# Side-chain choices in a minibinder for a DUF551 domain-containing protein

How can a binder cover nonpolar side chains that lie among charged ones? This site on a DUF551 domain-containing protein mixes aliphatic, aromatic and acidic residues across helices and loops, so any gain from burying surface must be weighed against the cost of stripping water from polar groups.

Target sequence: MNKFLANASAEVLELLDEVADEMVSLFSLSEAEAVARINAQWPEQKFLEDSDIVLHEDAYYWALFIYYDGEVPDWAPSADRSSWVPAPKPEAGTEYWTLG

Starting binder, 81 residues: GLSPLEIVVEFLRKNIIEKKNISMDEELETFTFIKEDGSKRIGRIEKFEPPEDDPGLNRVELIVKDEKGEEKTRVANVPVQ

Computed backbone of the complex, before any changes:
């Protein structure tokens, strides 16, 4: 079973790995949860080329974007995020949990 | 219907760019997104192709400037509704 469900180019898969690592580091998630959140973000989007626009942003941007469902009040690394509401954890038992 | 520029900007707003930080210029056919540090990412549509091999997707080639002013070619596979 592939770690990421997206139909993605090699460059995008590398980015997705970096995003998962960043989410684990920033939000103290398990790798399994980080991967599930990434899988849920783009359920039908295809990243077919190594020049995909998703690669225009870095792993830090995507970690915040995904975890907070695109609602990021302050992009500074030092921001106090204690009042922000994360996107709901993907439902247990769905296909998004590729690492368990 | 929506123009190609409107279609691409809505895709970017939904999937890539925080919605309040993107604007478009219909006359110049460009879009601009502003990062939280004040830097700008200016882009334009280079090519907008209806699907040939995958009828669910438009293949869009974009030219996007980074903060150093370097143009990069990027691709978006934008779903057909």
């Amino acid at each position: 079973m592939n770690k990421f469900l997206a139909n993605a180019s090699a460059e995008v898969l590398e980015l997705l790995d970096e995003v998962a690592d960043e989410m684990v580091s920033l939000f103290s998630l398990s790798e399994a949860e980080a991967v599930a959140r990434i899988n849920a973000q783009w359920p039908e989007q295809k990243f077919l080329e190594d020049s995909d626009i998703v690669l225009h942003e870095d792993a830090y941007y995507w970690a915040l974007f995904i975890y907070y469902d695109g609602e990021v009040p302050d992009w500074a690394p030092s921001a106090d995020r204690s009042s922000w509401v994360p996107a709901p954890k993907p439902e247990a038992g769905t296909e998004y949990w590729t690492l368990g | 219907g929506l123009s190609p520029l409107e279609i691409v900007v809505e895709f970017l707003r939904k999937n890539i760019i925080e919605k309040k930080n993107i604007s478009m210029d219909e006359e110049l056919e460009t879009f601009t997104f502003i990062k939280e540090d004040g830097s700008k990412r200016i882009g334009r549509i280079e090519k907008f192709e209806p699907p040939e091999d995958d009828p669910g997707l438009n293949r869009v080639e974009l030219i996007v400037k980074d903060e150093k002013g370097e143009e990069k070619t990027r691709v978006a596979n934008v779903p057909v509704q």

All structures and binding effects described here are computed predictions, not measurements. Each mutant is compared with the reference, the best design so far, which at first is the starting binder. Changes are always in the binder, and target residues are identified as such.

## R74Y

What happens when tyrosine replaces arginine in strand 5?

Prediction: R74Y is predicted to strengthen binding greatly and becomes the reference. Arginine lies against target I53 and L55, whereas tyrosine meets target I53 and H56, displacing binder V64 as a partner of the histidine. Binder K35 also gains a hydrogen bond to that histidine's backbone. An aromatic ring probably covers this patch better than a flexible, charged chain.

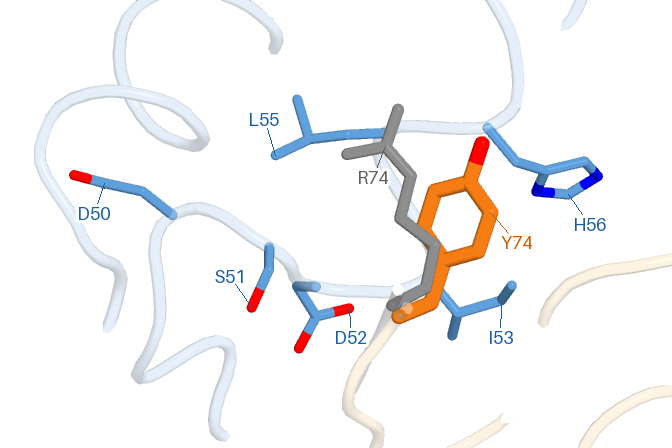
R74Y, with the old side chain in gray, the new one in orange and target residues, including I53, L55 and H56, in blue. These views use one predicted model apiece and draw its polar contacts as dashes; the description keeps to bonds found in a majority of the models.

## R59L

How does leucine compare with arginine in strand 4?

Prediction: With R59L, predicted affinity falls, so arginine stays. Its salt bridge to target E49 disappears, and leucine finds no lasting partner. The lost charge pair is the likely cost.

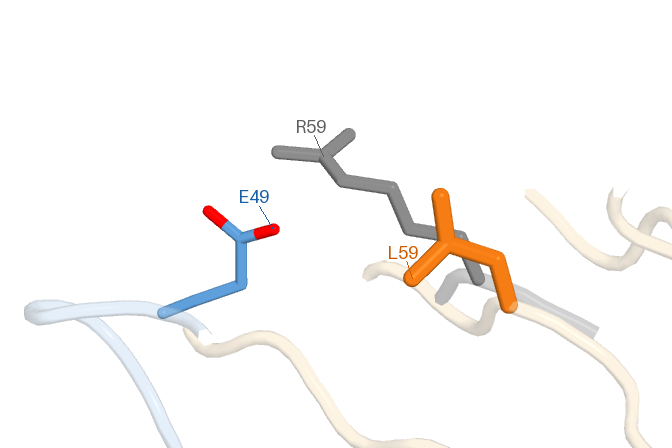
R59L beside target E49.

## V75M

What follows from exchanging valine for the longer methionine in strand 5?

Prediction: V75M leaves predicted binding about the same and is not kept. Both residues rest on target E49 and form backbone-to-backbone hydrogen bonds with target S51 and I53. A longer nonpolar chain appears tolerated, without adding anything.

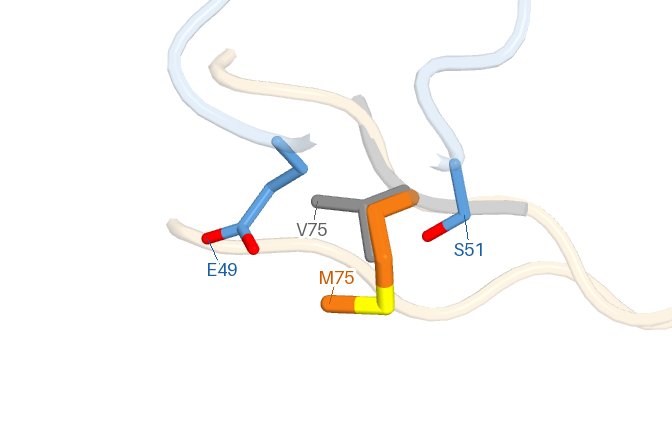
V75M with target E49 and S51.

## K20M

Does it matter if this loop lysine becomes methionine?

Prediction: K20M is about level by the score, and the reference stands. Lysine only grazes target V72 and P73, and methionine makes no consistent contact, so little seems to be at stake.

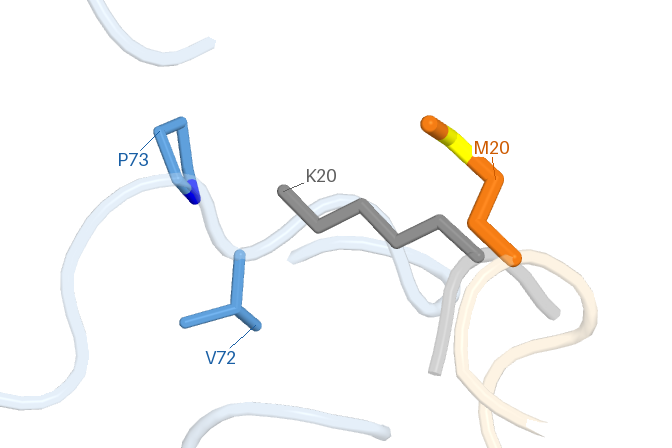
K20M near target V72 and P73.

## V75S

How does a small, polar serine fare in strand 5?

Prediction: V75S is predicted to weaken binding sharply, and valine remains. The backbone bonds survive and serine adds a hydrogen bond to target S51, but packing against target E49 is lost. Binder L12 and N77 also lose touch with target I53 and L48, respectively. The extra bond apparently cannot repay the missing nonpolar contact.

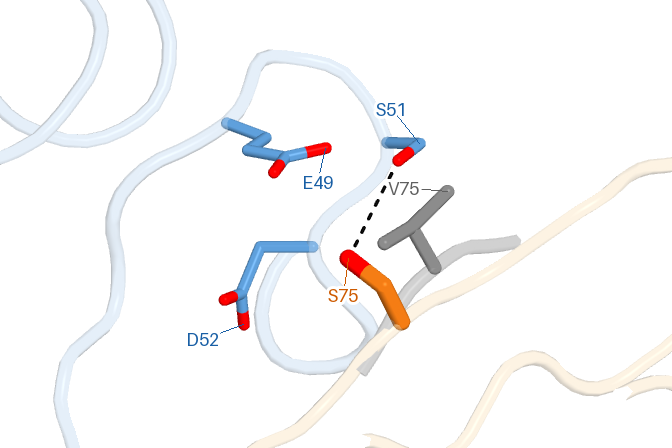
V75S alongside target E49, S51 and D52.

## K19G

What is the effect of removing this loop side chain altogether?

Prediction: K19G makes little difference to predicted affinity and is set aside. Lysine merely brushes target E71, and glycine has no stable contact. The opposite charges seem too loosely associated to matter.

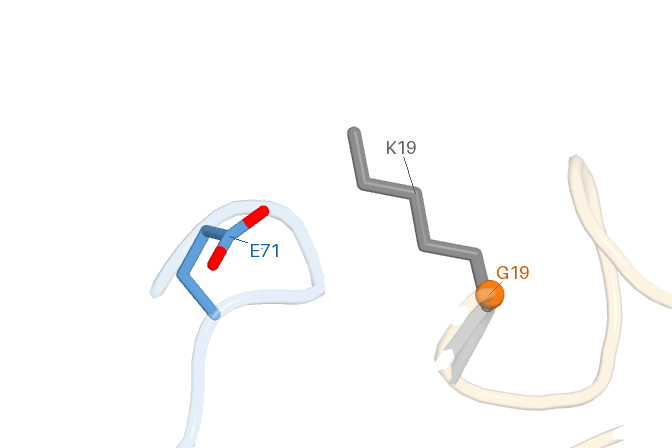
K19G near target E71.

## L57W

What does tryptophan do in place of leucine in strand 4?

Prediction: L57W comes out ahead in the prediction and joins R74Y in the reference. Leucine reaches only target K46, while tryptophan spans target E44, Q45 and K46. The broad ring plausibly helps by covering more of this loop, since even polar residues offer carbon atoms to pack against.

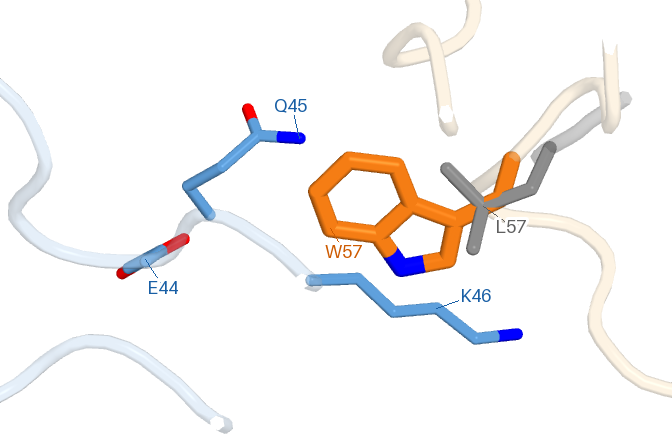
L57W with target E44, Q45 and K46.

## K20S

How does the updated reference respond to serine at loop position 20?

Prediction: Predicted affinity holds roughly steady with K20S, so lysine is retained. Its faint contact with target V72 and P73 vanishes, while neighboring binder residues pick up contacts to no net effect. As with methionine, this side chain appears to contribute little.

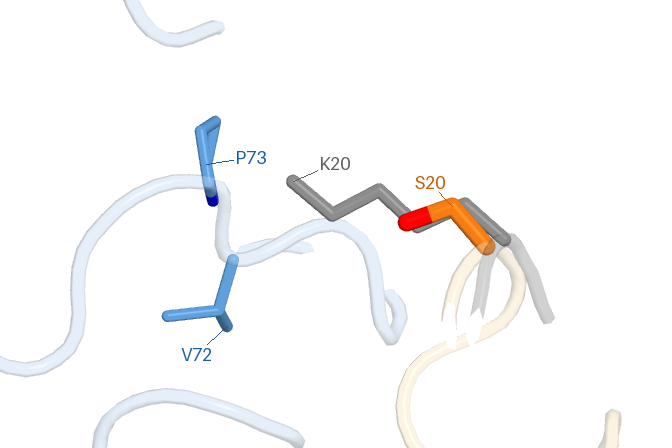
K20S beside target V72 and P73.

## N77Y

What comes of replacing asparagine with tyrosine in strand 5?

Prediction: Predicted affinity rises with N77Y, and the change is carried forward. Both residues touch target K46 and hydrogen-bond through their backbone to target Q45. Tyrosine also lies against target L48 and E49 and forms a hydrogen bond to the latter. The wider packing may account for the gain.

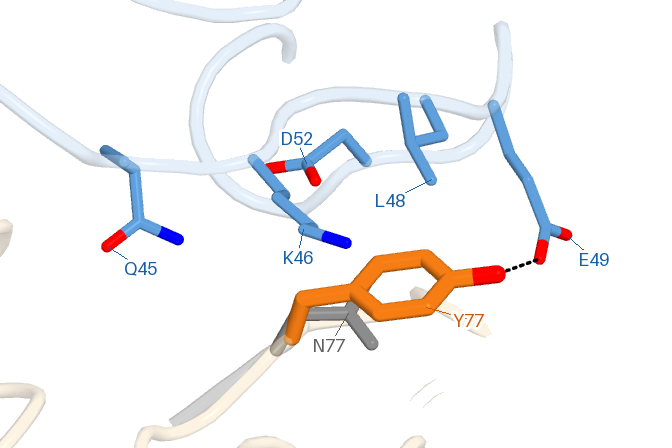
N77Y among target Q45, K46, L48 and E49.

## E18P

What if a loop glutamate becomes proline?

Prediction: E18P is superior by the score and enters the reference. Glutamate contacts target G70, E71 and V72, with a hydrogen bond to the backbone of the last. Proline instead sits against target F65 and W75. Its nonpolar ring probably suits these aromatics, and it may also stiffen the binder's loop.

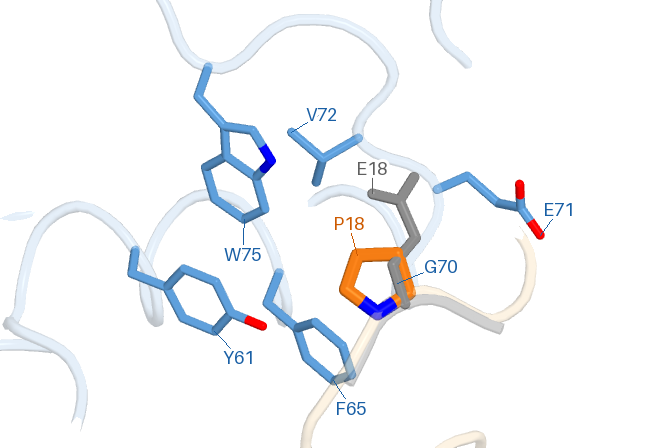
E18P with target F65, G70, E71, V72 and W75.

## I16Y

How does tyrosine compare with isoleucine in helix 1?

Prediction: I16Y comes out behind in the prediction and is dropped. Tyrosine preserves isoleucine's packing with target I53 and W62 and its backbone hydrogen bond to target Y61, and adds target F47 and V54. The contacts do not explain the decline, though the larger, hydroxyl-bearing ring may fit less comfortably.

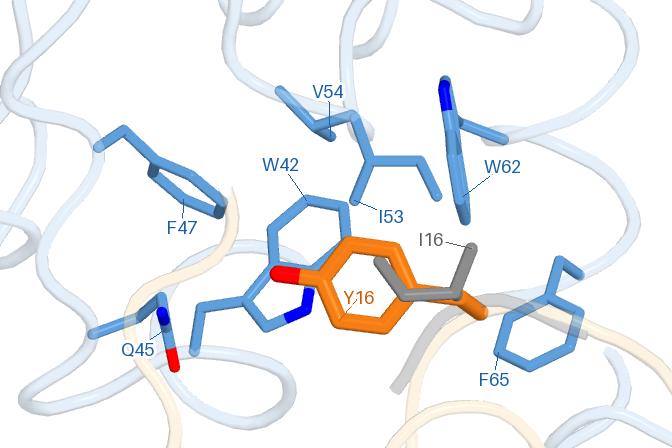
I16Y amid target F47, I53, V54 and W62.

## Y77L

What happens when position 77 goes from aromatic to aliphatic?

Prediction: Y77L roughly ties in the prediction, and tyrosine stays. Leucine keeps the backbone bond to target Q45 and the packing with target K46, L48 and E49, but loses the hydrogen bond to that glutamate. This suggests that tyrosine's nonpolar bulk matters more than its hydroxyl.

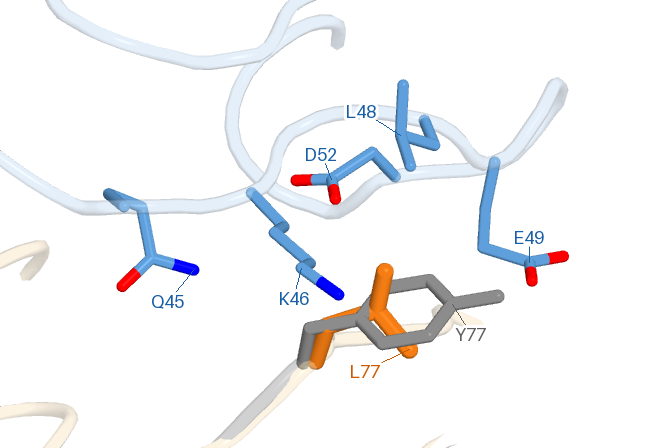
Y77L beside target Q45, K46, L48 and E49.

## D54H

What results from swapping a loop aspartate for histidine?

Prediction: D54H has no clear effect on predicted binding and is not adopted. A salt bridge with target K46 gives way to packing against target K46 and L48. The two arrangements seem to be of similar value.

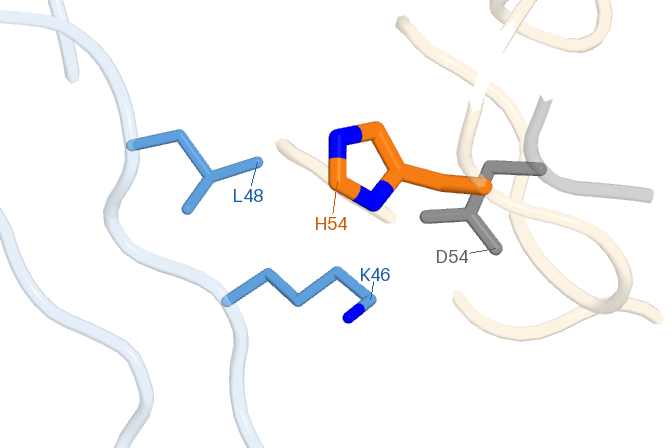
D54H with target K46 and L48.

## Y77R

How does a positively charged arginine fare at position 77?

Prediction: Predicted affinity falls steeply with Y77R, leaving the reference unchanged. Arginine retains the backbone bond to target Q45 and contact with target K46 and L48. At target E49, a salt bridge replaces tyrosine's packing and hydrogen bond. Since leucine is tolerated here, charge is a likely culprit: it may be costly to bury beside the target's positive K46.

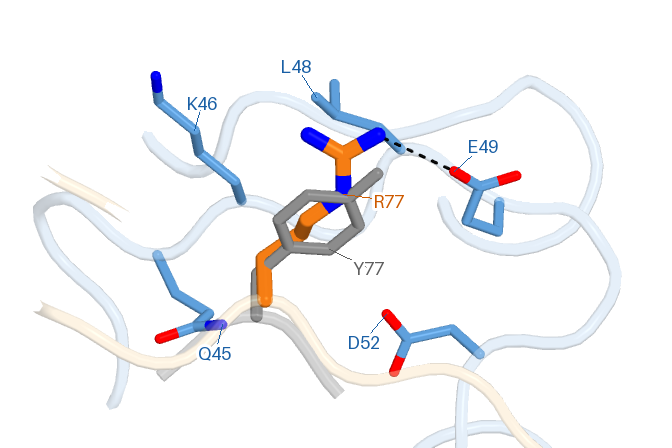
Y77R near target Q45, K46, L48 and E49.

## V75H

What does a histidine ring do at position 75?

Prediction: V75H is inferior by the score, so valine is kept. The backbone bonds and contact with target E49 persist, but a hydrogen bond replaces packing at target S51, and binder P18 loses target W75. Taken with serine and methionine, this points to a preference for nonpolar side chains here.

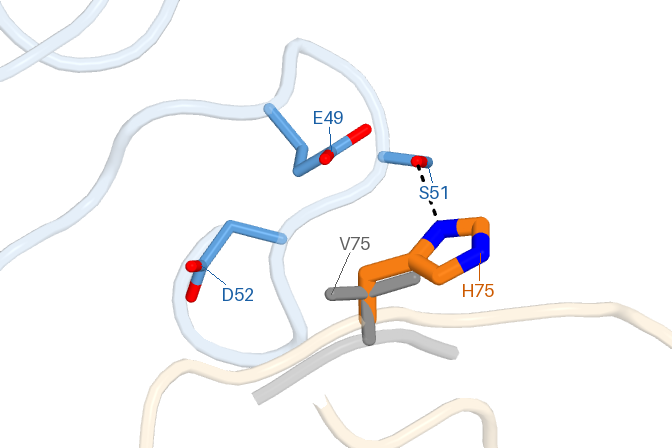
V75H with target E49, S51 and D52.

## N15L

What follows when leucine replaces asparagine in helix 1?

Prediction: N15L is predicted to weaken binding and is left out. Asparagine only skims target Q41, W42, W62 and F65. Leucine settles against target W42 and bonds through its backbone to target Q41, but binder K14 loses its own bond to that glutamine, and binder P18 parts from target W75. These losses may outweigh the local gain.

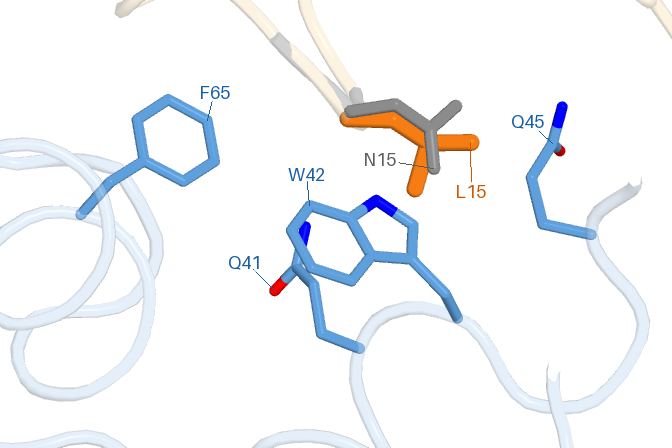
N15L among target Q41, W42, Q45 and F65.

## E36S

What is the effect of turning this loop glutamate into serine?

Prediction: E36S is predicted to strengthen binding and becomes the reference. Glutamate holds its negative charge close to target E57. Serine hydrogen-bonds to that residue through both side chain and backbone, while still touching target Y61 and W75. Trading repulsion for hydrogen bonds probably explains the gain, even though binder K35 loses its salt bridge to target E57.

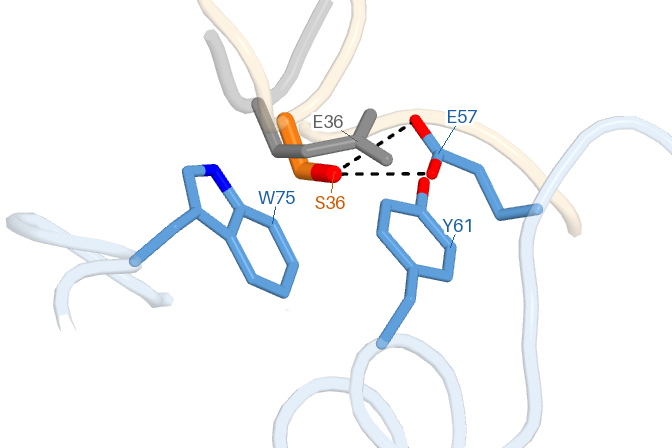
E36S with target E57, Y61 and W75.

## What this target wants from a binder

The best design in the series combines R74Y, L57W, N77Y, E18P and E36S. It comes out far ahead of the start in the prediction, and its interface is modelled with confidence.

Final sequence: GLSPLEIVVEFLRKNIIPKKNISMDEELETFTFIKSDGSKRIGRIEKFEPPEDDPGWNRVELIVKDEKGEEKTYVAYVPVQ

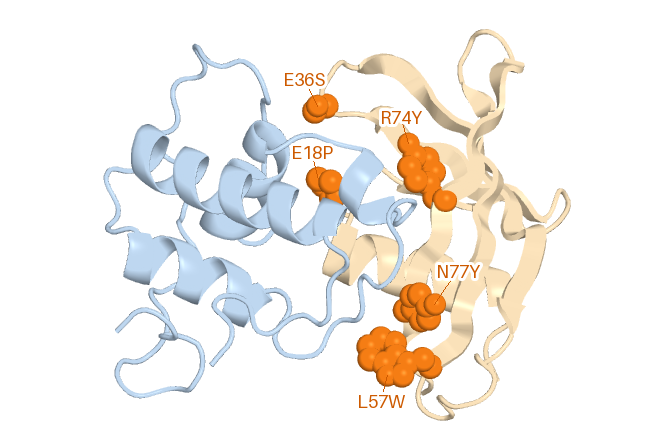
The whole final complex, with the target in pale blue, the binder in pale orange and side chains that differ from the start as orange spheres.

The predictions favor an interface built around strand 5, whose backbone pairs with target S51 and I53. Along it, they prefer an aromatic ring at binder position 74 against target I53 and H56, nonpolar valine or methionine at 75, and uncharged bulk, either tyrosine or leucine, at 77.

Elsewhere on the binder, they favor tryptophan at 57 across target E44 to K46, isoleucine at 16 against target I53 and W62, and proline at 18 against target F65 and W75. The target's acids appear best met by arginine at 59, paired with target E49, and a small, neutral hydrogen-bonding residue at 36, beside target E57. Binder positions 19, 20 and 54 tolerate the changes tried.

The predictions argue against polar side chains at binder position 75, arginine at 77, glutamate at 36, tyrosine at 16, and leucine at 15 or 59. An added contact is favored only when it is worth more than the packing or charge balance it disturbs.